# Minibinder design against a Propionispira tetratricopeptide repeat-containing protein

The target was a tetratricopeptide repeat-containing protein from Propionispira, possibly a single domain of it.

Target sequence: MFFWNNNKKKQEVPVIEKVEVADIEKLKEKIECLETDLTAALGKDRIACLNALGSAYMEIQDTEQAIHYYEISLEEDTVFGKACTDLMSLYNIKRREAAVAKDDEQLQLYLNKIDNLMQTTKTIMRKV

Starting binder: MSEKEVQKLFLEFFDELEKAKKKGISRRELRKLVYKYAKKLEKIGSDLAKIAAAFIEAILKNQ

Co-folded model of the target and the binder:
Amino acid sequence: MFFWNNNKKKQEVPVIEKVEVADIEKLKEKIECLETDLTAALGKDRIACLNALGSAYMEIQDTEQAIHYYEISLEEDTVFGKACTDLMSLYNIKRREAAVAKDDEQLQLYLNKIDNLMQTTKTIMRKV
Amino acid sequence: MSEKEVQKLFLEFFDELEKAKKKGISRRELRKLVYKYAKKLEKIGSDLAKIAAAFIEAILKNQ
């Protein structure tokens, strides 16, 4: 029993653990390739590479690196897309972590980032 | 055509969200508002509508 079954110090089923490890190794290889590609990528190819990095880091649950690449992507190409949706989720994770840690500085930082992202998406959607 | 409808629904959601926040929105009320607009966007079914619905749903996790 995973999160509700505290008497099963575990576990999580071994099969799930094995699959997650294999998926992480594939994602790390993908990340290495993307970071290499990014060094020479320009224009739309650069934006696609930044978004792919954000997504891949999100899949391996590296919230900080996922935010890093998605923020660069939006800075360089401010459009409403998956980067916005993923950033909202990632900021929420960071906000909750800061609240649990009672880190007021980080809490304010991510509350401001959430507000800014909502305003940005509203501005994008007002433009035809 | 569907882009205009997605834009309208997205902005309408934020107008309703701001009104509800001024009145002291509960988590139940927020969930209902999110569900209402996410379902409307999902019926449109375009790529933009799917992204907009996902964004609105992500706001629920923020509350």
């Amino acid at each position: 029993m995973f999160f509700w079954n505290n008497n099963k110090k575990k576990q999580e089923v071994p099969v799930i653990e094995k699959v997650e490890v294999a998926d992480i190794e594939k994602l790390k290889e993908k990340i290495e390739c993307l970071e290499t590609d990014l060094t020479a990528a320009l224009g739309k190819d650069r934006i696609a590479c930044l978004n792919a990095l954000g997504s891949a880091y999100m899949e391996i649950q590296d919230t900080e690196q996922a935010i890093h690449y998605y923020e660069i992507s939006l800075e360089e190409d401010t459009v409403f897309g998956k980067a916005c949706t993923d950033l909202m989720s990632l900021y929420n994770i960071k906000r909750r972590e800061a609240a649990v840690a009672k880190d007021d500085e980080q809490l304010q930082l991510y509350l401001n980032k959430i507000d800014n992202l909502m305003q940005t998406t509203k501005t994008i959607m007002r433009k035809v | 055509m569907s882009e205009k409808e997605v834009q309208k629904l997205f902005l309408e959601f934020f107008d309703e969200l701001e009104k509800a926040k001024k009145k002291g929105i509960s988590r139940r009320e927020l969930r209902k508002l999110v569900y209402k607009y996410a379902k409307k966007l999902e019926k449109i079914g375009s790529d933009l509508a799917k992204i907009a619905a996902a964004f609105i749903e992500a706001i629920l996790k923020n509350q």

All structures and outcomes here are computed predictions, not experimental measurements.

Round 1. The binder took the swaps F10W and A58G. F10, in helix 1, had rested against target F80, T121 and M125, and A58, in helix 3, against target M88. The pair was predicted to be very harmful. W10 kept the same partners, but G58 lost target M88 while gaining a backbone hydrogen bond to target N92. Tryptophan may have been too bulky, and glycine tends to loosen helices.

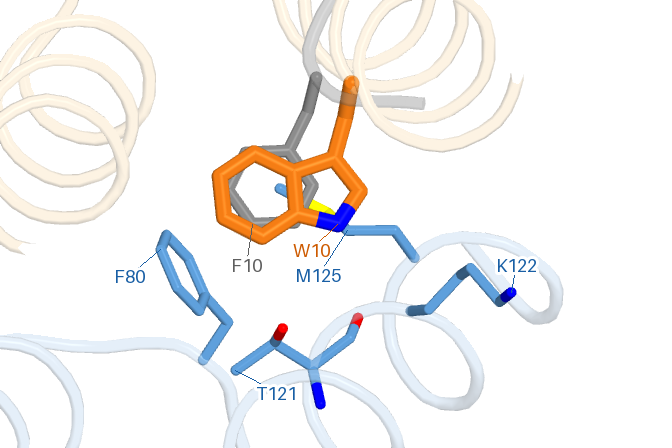
F10W near target F80, T121, K122 and M125, with the old side chain gray, the new one orange and target residues blue. Each close-up shows one of several predicted models, with close polar atoms joined by dashes; the text counts only contacts that most of the models share.

Round 2. K4I and A54Q changed binder residues that only grazed target V128 and T85, respectively. They were predicted to be harmless but were not kept. Neither new side chain engaged the target firmly, suggesting tolerant edge positions.

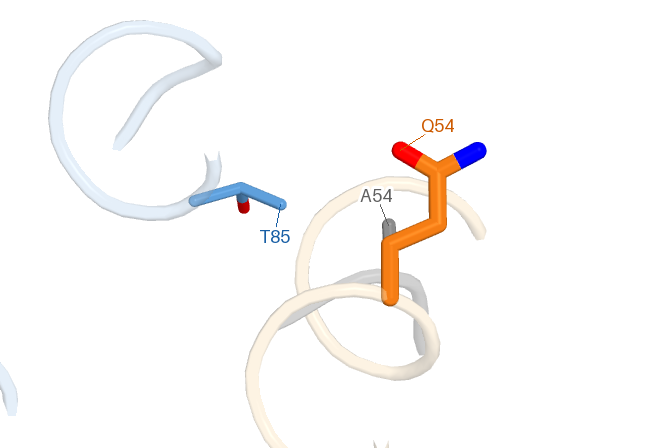
A54Q beside target T85.

Round 3. F55W and I59M altered helix 3, where F55 nestled among target F80, C84, M88, L117, M118 and T121, and I59 met target M88 and M118. The result was computed to be unfavorable. W55 traded target L117 for T85, and M59 lost target M88. The larger ring probably fitted this hydrophobic patch less well.

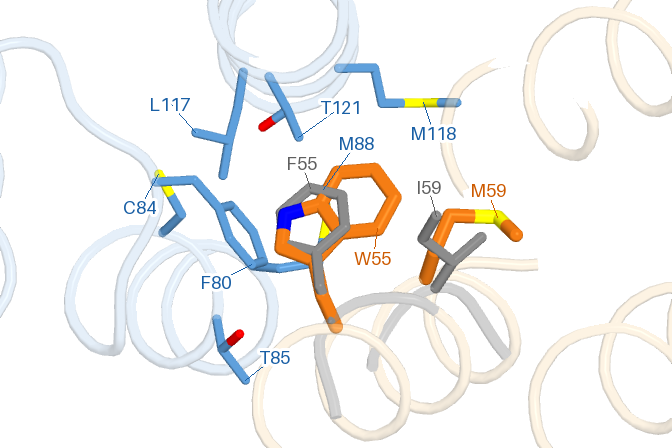
F55W and I59M among target F80, C84, M88, L117, M118 and T121.

Round 4. Q7E and K61N replaced residues that brushed target M125, K127 and V128 (Q7) and target N92 and R95 (K61). The swaps were predicted to be harmful. E7 settled against target M125 and V128, while N61 stayed peripheral. Binder N62 lost a hydrogen bond to target R95, but that had also happened in round 2, so the contacts offered no clear explanation.

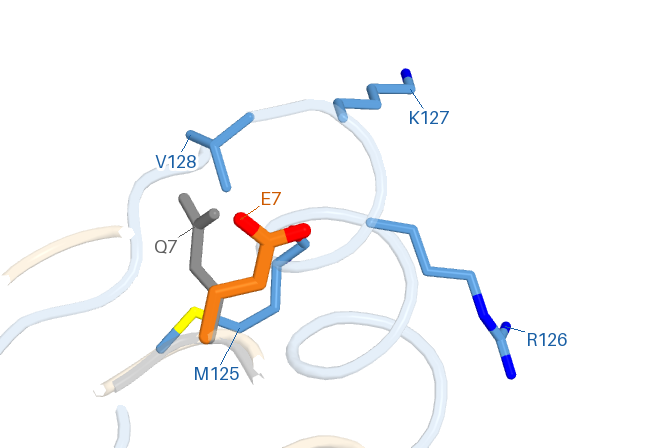
Q7E near target M125, R126, K127 and V128.

Round 5. F10W, L11E, F55Y and I59L changed the binder's main hydrophobic contacts, including L11, which lay against target K122, M125 and R126. The set was computed to be strongly unfavorable. E11 formed a salt bridge with target R126 but lost its other partners, and Y55 hydrogen-bonded to target T121 but left M118. The new polar bonds may not have repaid the lost nonpolar packing.

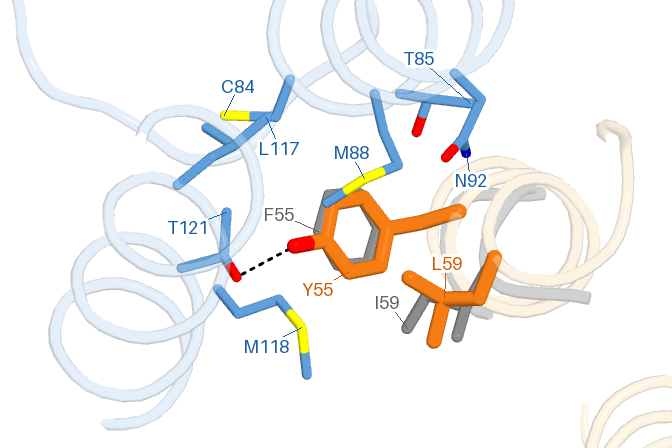
F55Y and I59L among target C84, T85, M88, L117, M118 and T121.

Round 6. A54F and A58P replaced the alanines facing target T85 and M88. A very harmful effect was predicted. F54 reached target T85 and P58 added target S89, but binder I51 and N62 lost backbone hydrogen bonds to the target. Proline likely distorted helix 3.

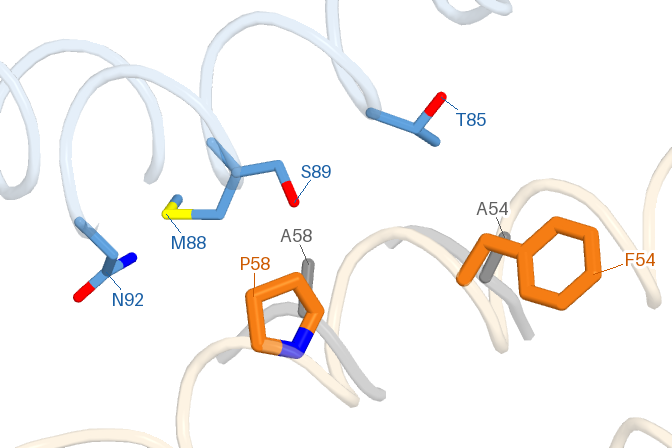
A54F and A58P near target T85, M88, S89 and N92.

Round 7. A52G and F55L shortened two side chains that touched target F80, with F55 also spanning the patch around it. This was computed to be highly unfavorable. The binder could no longer be placed reliably, perhaps because the patch was underfilled and the helix more flexible.

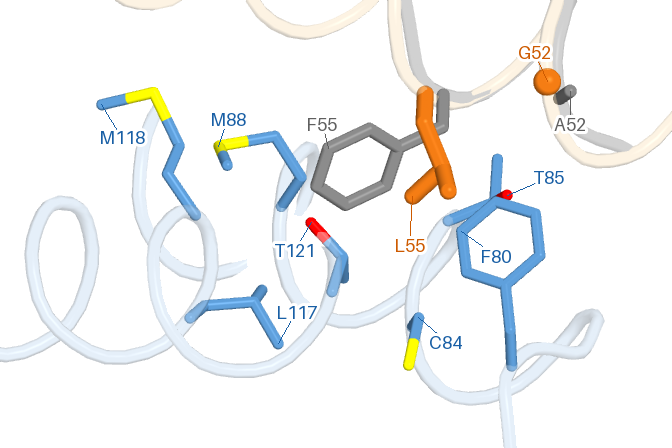
A52G and F55L laid onto the earlier pose, near target F80, M88 and T121.

Round 8. F10K and L11F changed the helix 1 neighbors that flanked target M125. The prediction was again very harmful, and no trustworthy binding arrangement emerged. Placing a charged lysine against target F80 and M125 was a plausible cause, though F11 may also have crowded the site.

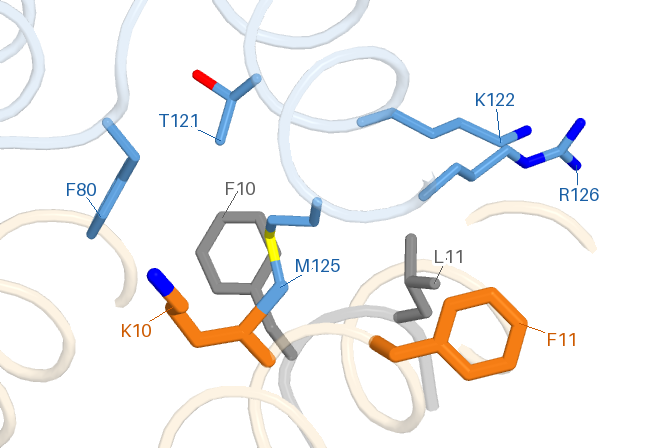
F10K and L11F with target F80, T121, K122, M125 and R126.

Round 9. L48A and N62Q altered opposite ends of helix 3. L48 had touched target F80, and N62 target N92, R95 and I114. The pair was computed to be unfavorable. A48 lost steady contact and Q62 let go of target N92. Uncovering the aromatic ring of target F80 may have contributed.

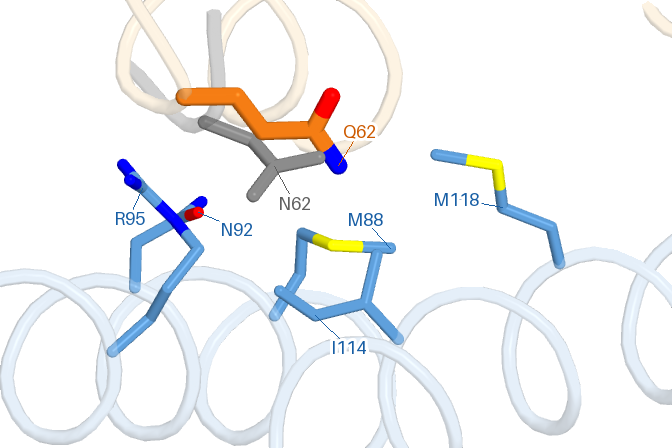
N62Q near target N92, R95 and I114.

Round 10. The swaps were I51Q and K61E. I51 had lain on target F80 and G81, with a backbone hydrogen bond to target T85, while K61 skimmed target N92 and R95. They were predicted to be helpful and were carried forward. Q51 kept the packing without that bond, E61 made a backbone hydrogen bond to target N92, and binder K4 and Q7 bonded to the backbone of the target's tail. Removing a positive charge near target R95 may have eased repulsion.

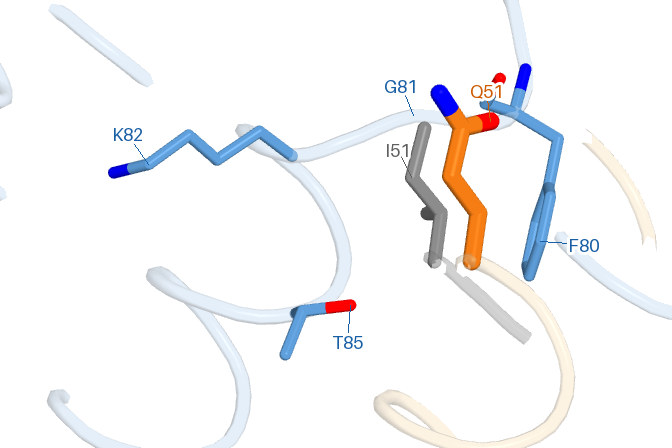
I51Q beside target F80, G81, K82 and T85.

Round 11. E3M, F10W, Q51L and A52S were applied to this new best design so far. E3 had touched target V128, and the other three all met target F80. The combination was computed to be strongly unfavorable. Each position kept its partners and L51 added target K82, so the contacts explained little. Every design with W10 had fared badly, although that swap was never tried alone.

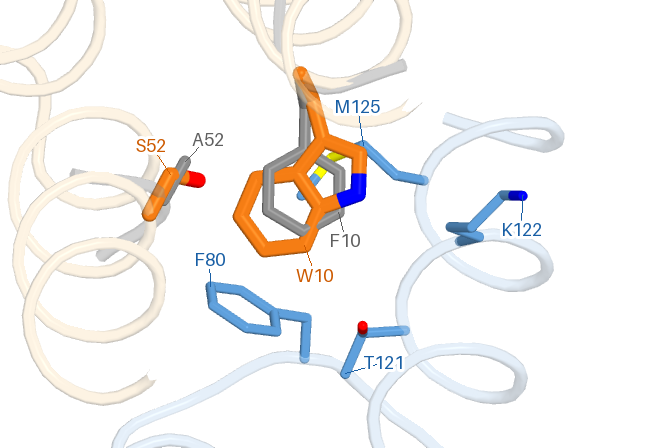
F10W and A52S near target F80, T121, K122 and M125.

Round 12. F10L and F55M replaced both phenylalanines bridging target F80 and T121. Their replacement was predicted to be very harmful. L10 lost target T121, and M55 lost target C84, L117 and M118 while picking up T85. Hydrophobicity apparently was not enough without the shape of the flat rings.

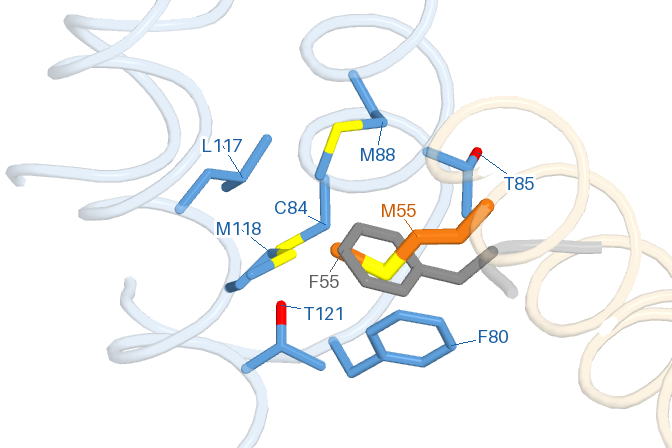
F55M among target F80, C84, T85, M88, L117, M118 and T121.

Round 13. I59T and E61S changed the residue touching target M88 and M118 and the one bonded to target N92. Predicted to be harmless, they were not adopted. T59 held both methionines, probably because threonine is branched like isoleucine, and S61 hydrogen-bonded to target R95.

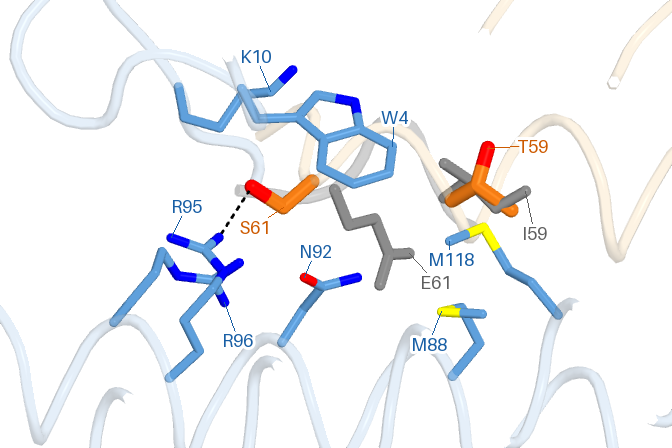
E61S and I59T near target M88, N92, R95 and M118, with the old binder laid onto the new pose.

Round 14. F14M and N62A came next. F14 had leaned on target M118 and K122, and the backbone of N62 bonded to target R95. The effect was computed to be neutral, and the best design so far stood. M14 kept both partners and A62 met target N92 and I114, suggesting that neither original side chain was essential.

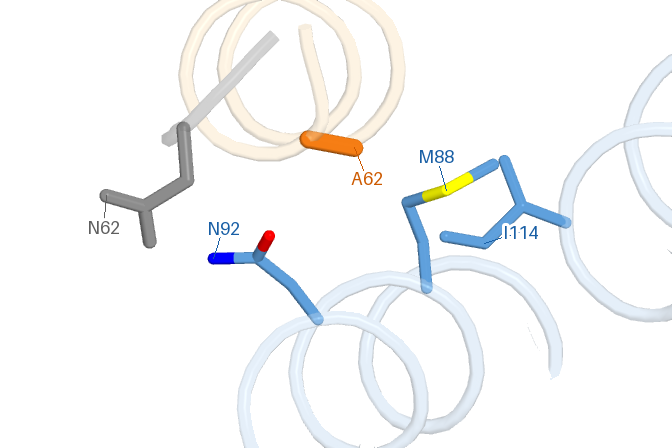
N62A near target M88, N92 and I114, with the old binder laid onto the new pose.

Round 15. Q7K, E42R, A54K and A58L went in together. Q7 had bonded to the backbone of target M125, R126 and V128, while E42, in helix 2, had no steady contact. A54 grazed target T85, and A58 met target M88 and N92. The set was computed to be favorable and was kept. K7 bonded to the backbone of target K127, K54 lay on target T85, and L58 covered target T85, M88 and S89. Binder Q51 gained a hydrogen bond to target T85, and E61 a salt bridge with target R96. Fuller packing along helix 3 may have helped, but no swap was isolated.

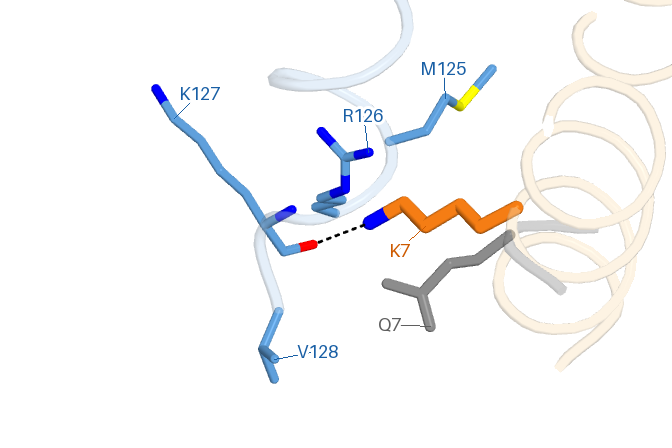
Q7K near target M125, R126, K127 and V128.

Round 16. I25V changed a loop residue with no lasting target contact, and N62A changed one that now touched only target I114. The pair was predicted to be helpful and became the best design so far. V25 remained off the interface and A62 kept target I114, leaving the gain unexplained by contacts. Alanine may have stabilized the helix, although N62A had been part of a neutral pair in round 14.

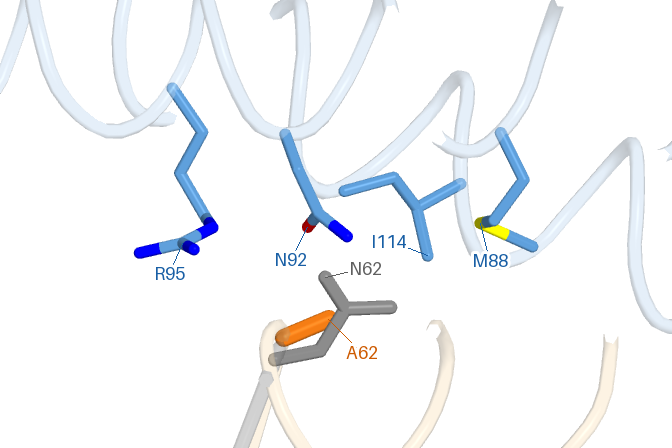
N62A near target M88, N92, R95 and I114.

Round 17. L48M and A62S replaced the residues resting on target F80 and I114. They were predicted to be harmless and were left out. M48 shifted to target M125 as binder Q51 regained target F80, perhaps compensating, and S62 stayed on target I114.

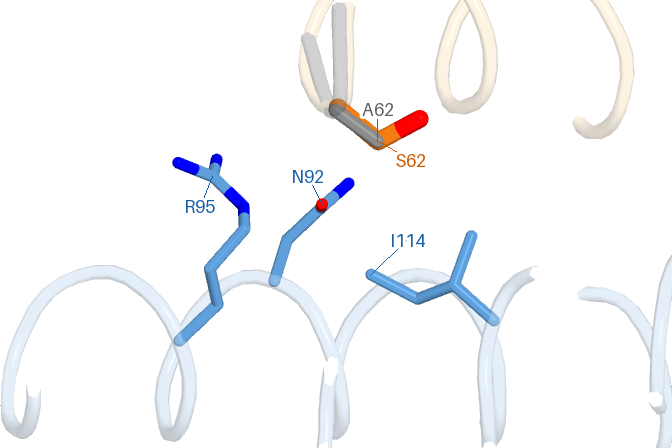
A62S near target N92, R95 and I114.

Round 18. The swaps were F10T, F14L, K54R and I59R. F10 had contacted target F80, T121 and M125, F14 target M118 and K122, K54 target T85, and I59 target M118. The outcome was computed to be unfavorable. Both arginines kept their partners, but T10 held only target M125, and L14 traded target M118 for T121. Losing the aromatic rings probably thinned the packing of helix 1.

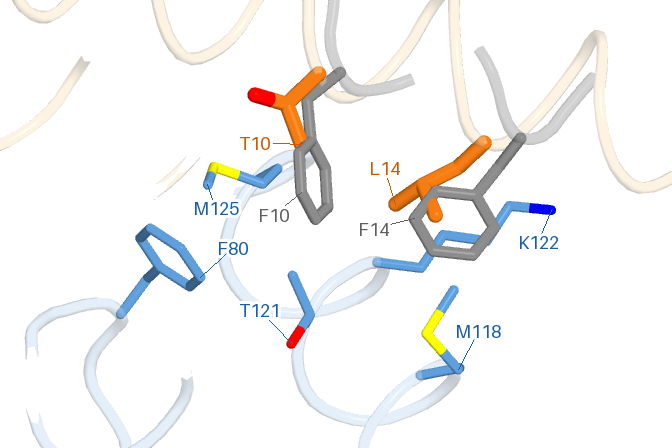
F10T and F14L near target F80, M118, T121, K122 and M125.

The best design overall came from round 16 and carried Q7K, I25V, E42R, I51Q, A54K, A58L, K61E and N62A. It was computed to be far more favorable than the start, with a confidently predicted interface.

Final binder: MSEKEVKKLFLEFFDELEKAKKKGVSRRELRKLVYKYAKKLRKIGSDLAKQAAKFIELILEAQ

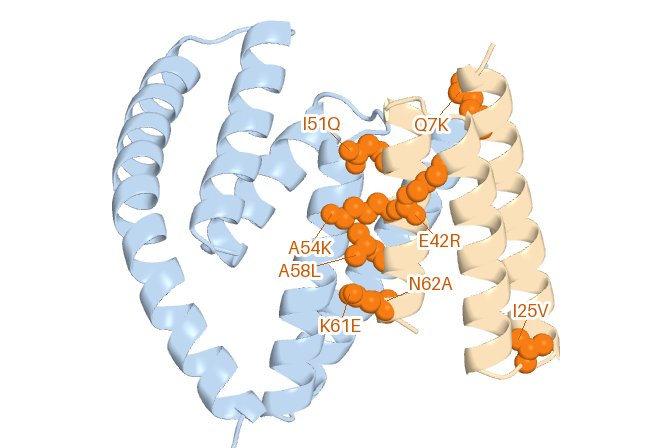
The final complex, with the target pale blue, the binder pale orange and side chains that differ from the start as orange spheres.

The predictions favored a hydrophobic core of binder F10 and F55 over target F80, M88, T121 and M125, supported by L11, L48 and A52. Binder positions 14 and 59 tolerated methionine and threonine, respectively, against target M118. Around that core, they favored leucine at binder position 58, Q51 and K54 beside target T85, E61 facing target R95 and R96, K7 along the target's tail, and a small residue at 62 by target I114.

Swaps were always made in groups, so individual credit remained uncertain. The predictions argued against replacing binder F10 or F55 with anything tried, whether larger, smaller or more polar, and against charge at positions 10 and 11, alanine at 48, or glycine or proline within helix 3.